# Reshaping a nanobody against LYR motif-containing protein 2

A lone tryptophan, set among helical residues both nonpolar and charged, distinguished this site on the target, LYR motif-containing protein 2 from Protostomia.

Target sequence: MSKLPKAALSLKQFMLRQEVLKLYREIFRTIRQVPDKHSQMELKAWARHDFETNRQQCDEVAIKMLIQHGRRSLTELKTSLQLSEVNGEKK

Starting nanobody: QVQLQESGGGLVQAGGSLRLSCAASGTTGSYLYSGWYRQAPGKEREFVATIRFLMGPEYADSVKGRFTISRDNAKNTVYLQMNSLKPEDTAVYYCAVRSVAYGGVDYWGQGTQVTVSS

Predicted starting complex, target first:
Amino acid sequence: MSKLPKAALSLKQFMLRQEVLKLYREIFRTIRQVPDKHSQMELKAWARHDFETNRQQCDEVAIKMLIQHGRRSLTELKTSLQLSEVNGEKK
Amino acid sequence: QVQLQESGGGLVQAGGSLRLSCAASGTTGSYLYSGWYRQAPGKEREFVATIRFLMGPEYADSVKGRFTISRDNAKNTVYLQMNSLKPEDTAVYYCAVRSVAYGGVDYWGQGTQVTVSS
């Protein structure tokens, strides 16, 4: 039986959750660079909802899947922003 | 410019299955949103399923449990697996995507007909 009604996090679970928090911070930072304000607003809303929905996740497999999905999504967003900069002036 | 090509539609008996594909071509771009909509004759276009940036799949109540949306990023293709098809699923199915590379403009495919017979 865990020490709490909800099982205490293992060291690995704790480290994975810290990685998730760091990832969301990077995602929000990157979203702020989106030039179209409507798209930026939608991205922030989706990211906030995704974070709130998944913040209580304790299952290691599920957490690893969230990290993999988030890293891929972040890379795609950064690539899109780089393409926008090449097609327009740096601002 | 993003061009979308739907495929996989056709005639199928009730209870059958179809898999729709939506291949995106043109310039490389991250898509914030990939989704499927459908329109039956005389009705408004309705939401079916979506994959949004970061978020897991979302489905209309009428298809939940029967349809599955997925994405193959390597092929830049979105799929809709439709199982346990019913006559009321008969419609033209449209793929839609949104990309930040082009100012957040929505792109739509031409549509593919799905007909479910009794």

All structures and effects on binding were computed rather than measured. Residues are numbered sequentially along each chain, not by an antibody scheme.

The tryptophan, target W46, initially touched binder L32 and Y33 in CDR1 and R52, F53 and M55 in CDR2. From CDR3, R98 formed a salt bridge with target E42, while V100 rested against target L77 and S80. Each step was compared with the working design, the best obtained up to that point.

## Step 1: L54->P

Predicted affinity decreased with L54->P, and the change was dropped. This CDR2 leucine had contacted target I27, A47 and D50, with a backbone hydrogen bond to H69. The variant could not be placed reliably on the target, but proline lacks an amide hydrogen and constrains the backbone, so it may have distorted the loop.

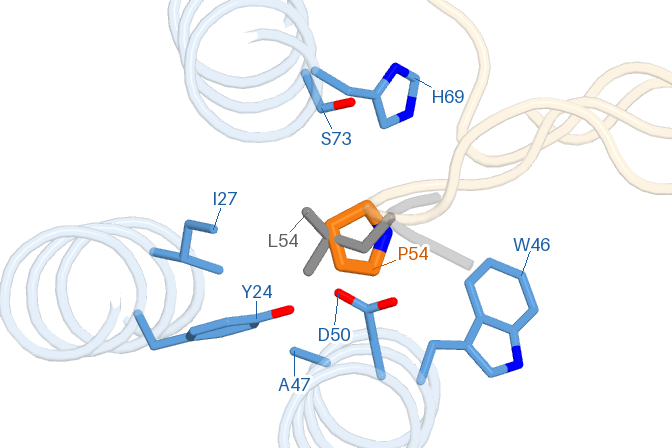
L54->P near target I27, A47, D50 and H69, with the old side chain in gray, the new one in orange and target residues in blue. These views use one predicted model apiece and draw its polar contacts as dashes; the description keeps to bonds found in a majority of the models.

## Step 2: F53->W

F53->W improved predicted binding and entered the working design. Phenylalanine had lain against target I27, L43, W46, S73 and L77. Tryptophan exchanged the W46 contact for I31 and added a hydrogen bond to the backbone of S73. Its larger ring, with an NH donor, probably suited a nonpolar patch containing a backbone carbonyl. Elsewhere, binder A101 reached target S84, while binder L54 and V100 lost I27 and L77, respectively.

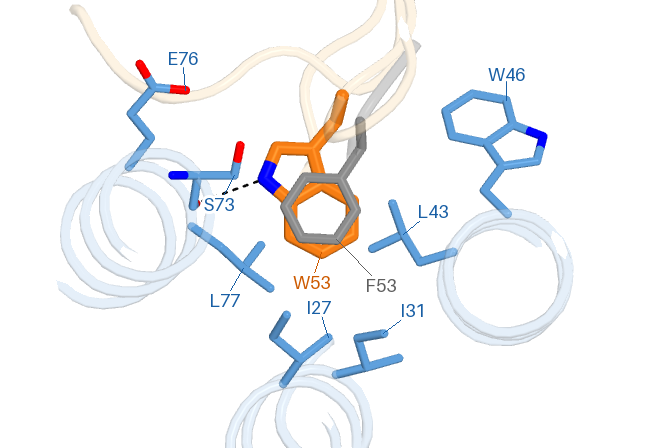
F53->W among target I27, I31, L43, W46, S73 and L77.

## Step 3: L32->I + V100->L

Predicted affinity rose with L32->I + V100->L, and both changes were kept. In CDR1, L32 had by then been touching target S39 and L43; isoleucine retained only L43. In CDR3, valine had reached just target V34, whereas the longer leucine also met S80 and L81. Binder A101 lost target S84. The added reach was a plausible benefit, but neither change was tested alone.

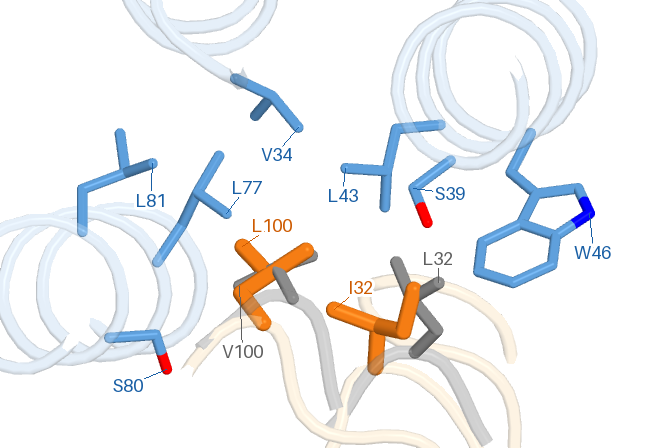
L32->I + V100->L beside target V34, S39, L43, S80 and L81.

## Step 4: T28->S + L54->Y

T28->S + L54->Y greatly reduced predicted binding and was discarded. T28 in CDR1 had only grazed target L83, but L54 had fitted against target A47, D50 and S73 while hydrogen-bonding to H69. No dependable model of the complex emerged. Tyrosine may have been too bulky, although serine could have contributed.

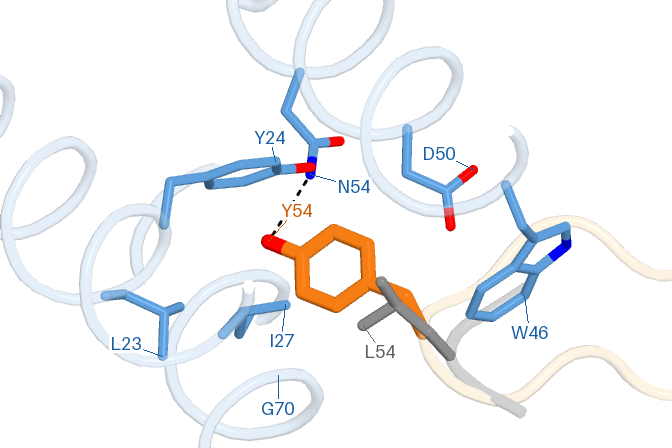
L54->Y with target Y24, I27, W46, D50 and G70.

## Step 5: L54->R + R98->H

Predicted affinity fell sharply with L54->R + R98->H, so neither was retained. The variant's position was uncertain. Arginine put a long, charged side chain where leucine had met target A47, and the shorter, mostly neutral histidine was unlikely to preserve the salt bridge to target E42. Either could have been costly.

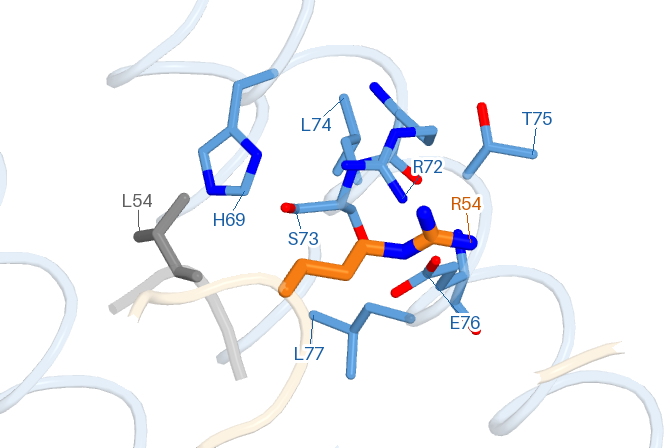
L54->R, superimposed on the earlier design's pose, near target H69, R72, S73 and E76.

## Step 6: I32->F + W53->I

I32->F + W53->I was predicted to be very harmful and was rejected. In the working design, I32 touched target L43, and W53 contacted target I31, L43, W46, S73 and L77. Isoleucine could supply neither the broad ring nor its hydrogen bond, and phenylalanine might have crowded L43. Without a trustworthy structure, these explanations remained tentative.

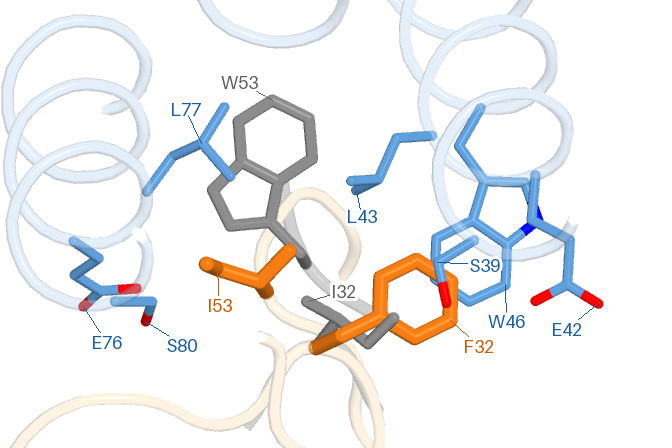
I32->F + W53->I beside target S39, L43, W46 and L77.

## Step 7: L54->A + L100->Q

A large decrease in predicted affinity followed L54->A + L100->Q, and both leucines stayed. The variant had no well-defined placement. Alanine presumably filled less of the space beside target A47 and S73, while glutamine brought a polar amide to a position that had touched the nonpolar target residues V34 and L81.

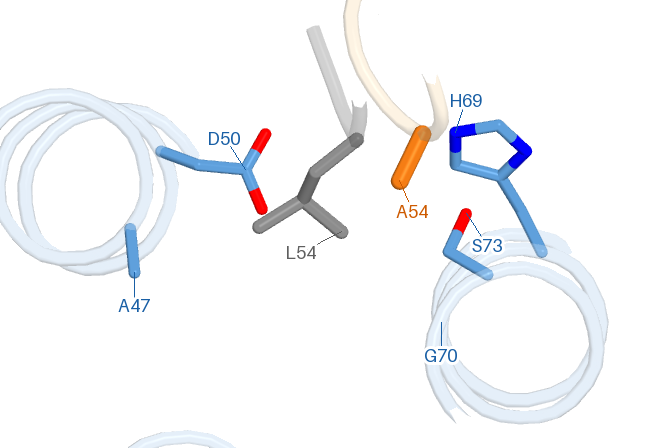
L54->A, overlaid on the earlier design's pose, with target A47, D50, H69 and S73.

## Step 8: R52->M + L100->I

R52->M + L100->I was expected to hurt binding severely and was set aside. Methionine still lay against target W46, and isoleucine still met target V34, S80 and L81, so the contacts did not explain the loss. Removing the positive charge or moving the side-chain branch might have mattered.

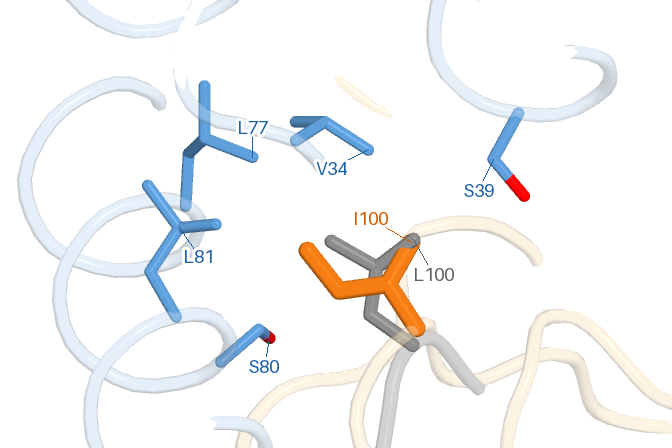
L100->I near target V34, S80 and L81.

## Step 9: L54->N

L54->N alone lowered predicted affinity steeply and was not adopted. Asparagine kept the backbone hydrogen bond to target H69, but traded contacts with A47, D50 and S73 for contact with W46 and a hydrogen bond to its backbone. Target W46 also gained binder I32 and lost W53, and binder R98 hydrogen-bonded to target H38. The new polar interactions apparently could not replace the fit of leucine.

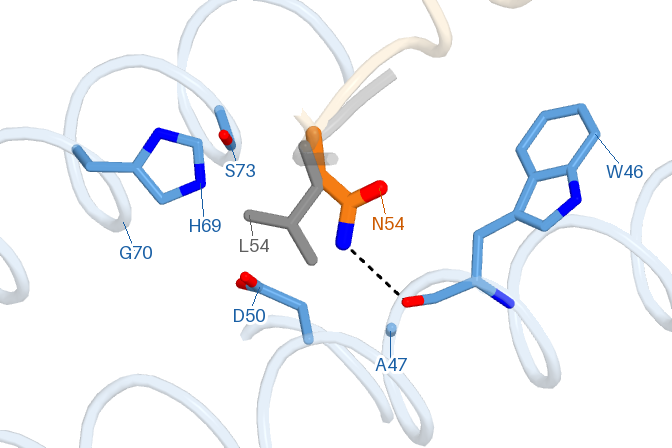
L54->N among target W46, A47, D50, H69 and S73.

## Step 10: R52->D + W53->T

Predicted binding was much reduced by R52->D + W53->T, leaving the working design as it was. No reliable arrangement was found. Aspartate reversed the charge beside target W46, and threonine was probably too small to span target I31, L43 and L77. The two effects could not be separated.

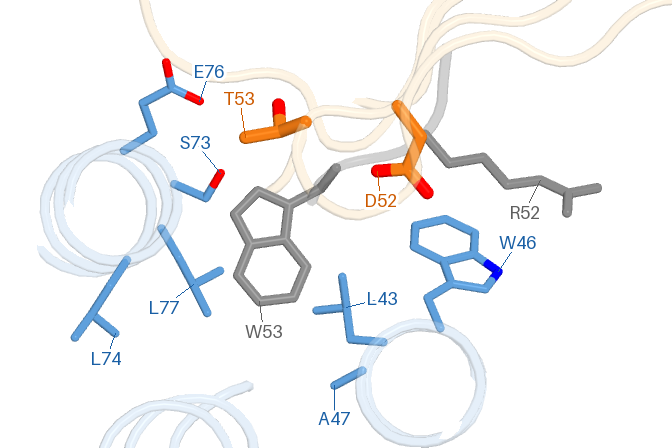
R52->D + W53->T, placed on the earlier design's pose, near target L43, W46, S73 and L77.

## Step 11: R52->V

R52->V was predicted to be harmful, so arginine remained. Both side chains touched target W46, and the contacts alone offered no explanation. Arginine can lay its flat, positive group against an aromatic ring, an ability that valine and the earlier methionine and aspartate all lacked, and this may have favored it.

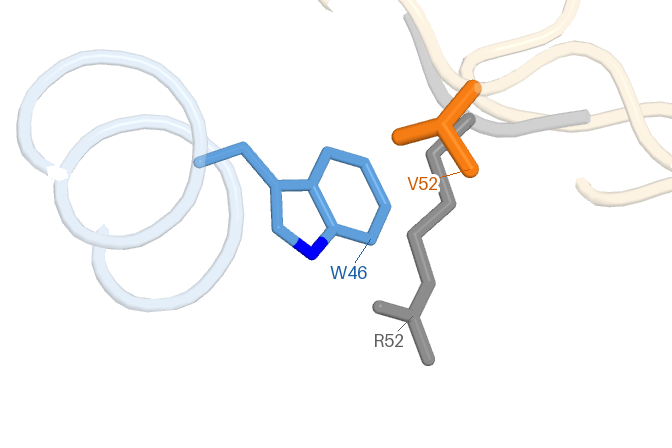
R52->V next to target W46.

## Step 12: S30->N + L54->S

With S30->N + L54->S, predicted affinity fell a long way, and the pair was dropped. S30 in CDR1 had hydrogen-bonded to target S80, but the variant was modelled too uncertainly to show whether asparagine did. A small, polar serine at position 54 probably sacrificed packing against target A47, D50 and S73, although its effect was not isolated.

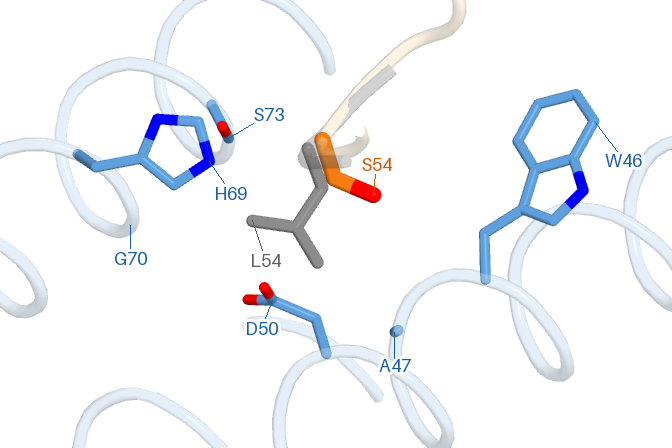
L54->S with target A47, D50, H69 and S73.

## Step 13: R98->S

R98->S strongly decreased predicted affinity and was rejected. Arginine had paired with target E42, whereas serine made no lasting contact with the target. Because this change stood alone, it pointed to the CDR3 salt bridge as a major contributor.

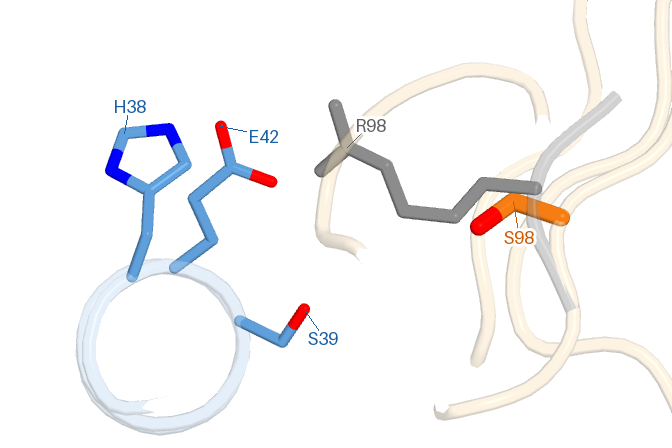
R98->S near target H38, S39 and E42.

## Step 14: S30->L + Y31->I

Predicted affinity increased with S30->L + Y31->I, and both CDR1 changes were carried forward. Position 30 gave up its hydrogen bond to target S80 and instead leaned on E76 and L77. Position 31 had no persistent target contact before or after. Binder I32 gained target W46 and binder M55 gained D50, while binder W53 lost W46 and L100 loosened from V34. Leucine plausibly suited L77 and the nonpolar stem of E76, but isoleucine could also have helped by reshaping the loop.

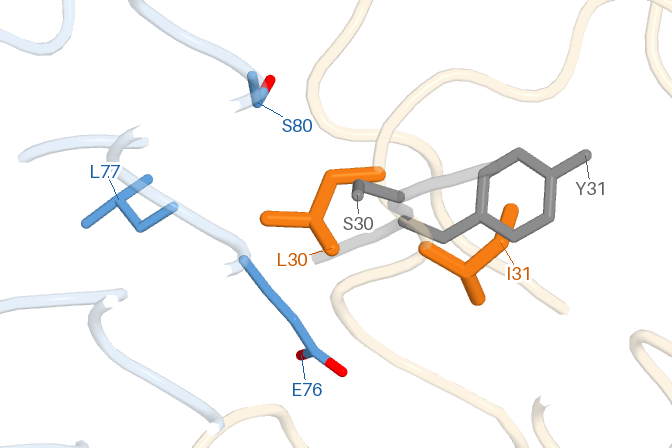
S30->L + Y31->I with target E76, L77 and S80.

## Step 15: I32->N + L100->H

I32->N + L100->H was expected to hurt binding greatly and was discarded. I32 had rested on target L43 and W46, while L100 now only brushed target V34, S39, L43, L77 and S80. The variant could not be positioned with confidence. Both changes introduced polar groups near largely nonpolar surfaces, which probably suited them poorly.

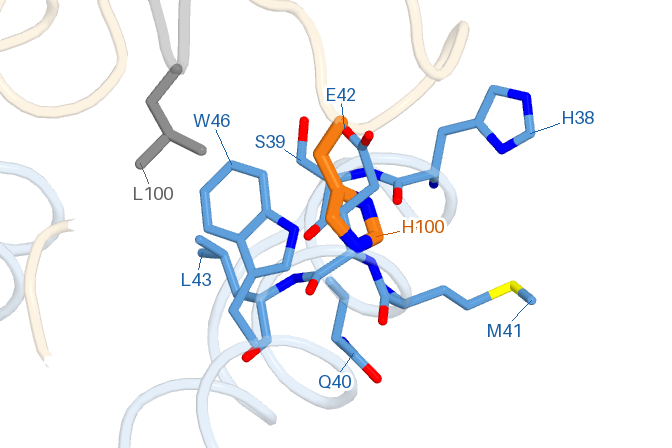
L100->H, mapped onto the earlier design's pose, near target S39, E42, L43 and W46.

## Step 16: M55->G

M55->G reduced predicted binding, so methionine was kept. It had covered target W46, H49 and D50, whereas glycine scarcely reached D50. Binder W53 gained a backbone hydrogen bond to target S73, but binder L54 lost both its S73 contact and its hydrogen bond to H69. Glycine may therefore have loosened CDR2 as well as removing a side chain.

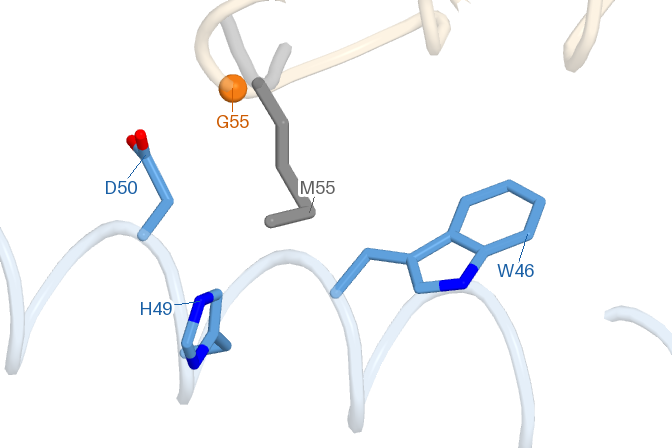
M55->G beside target W46, H49 and D50.

## The design with S30->L + Y31->I + L32->I + F53->W + V100->L

The best design overall came from step 14: QVQLQESGGGLVQAGGSLRLSCAASGTTGLIIYSGWYRQAPGKEREFVATIRWLMGPEYADSVKGRFTISRDNAKNTVYLQMNSLKPEDTAVYYCAVRSLAYGGVDYWGQGTQVTVSS

Its predicted binding was much improved over the starting nanobody, and its interface was modelled with moderate confidence.

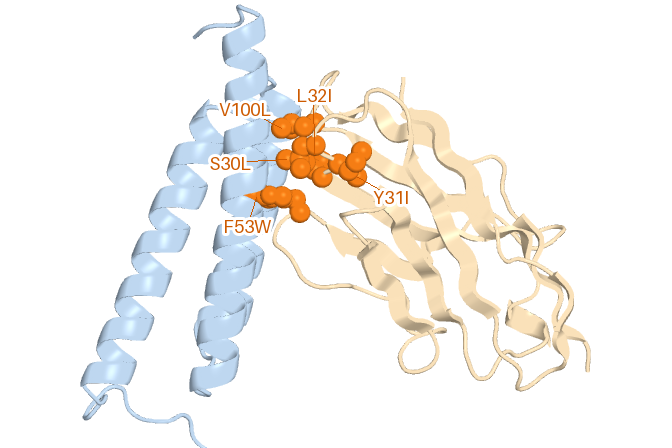
The final complex, with the target in pale blue, the binder in pale orange and side chains that differ from the start as orange spheres.

## What the predictions favored

The predictions favored a hydrophobic CDR2 core supported by a salt bridge. Binder position 53 did best with tryptophan, spanning target I31, L43 and L77 and hydrogen-bonding to the S73 backbone. Position 54 favored leucine against target I27, A47, D50 and S73. Beside them, arginine at 52 and methionine at 55 covered target W46, while arginine at 98 paired with target E42.

Aliphatic side chains were favored at binder positions 30, 31, 32 and 100, although that evidence came only from paired changes. The predictions argued against shortening R52, M55 or R98, and against variants with a small residue at 53 or polar residues at 32 and 100. Every variant that replaced L54, whether with a rigid, bulky, charged, small or polar residue, had lower predicted affinity.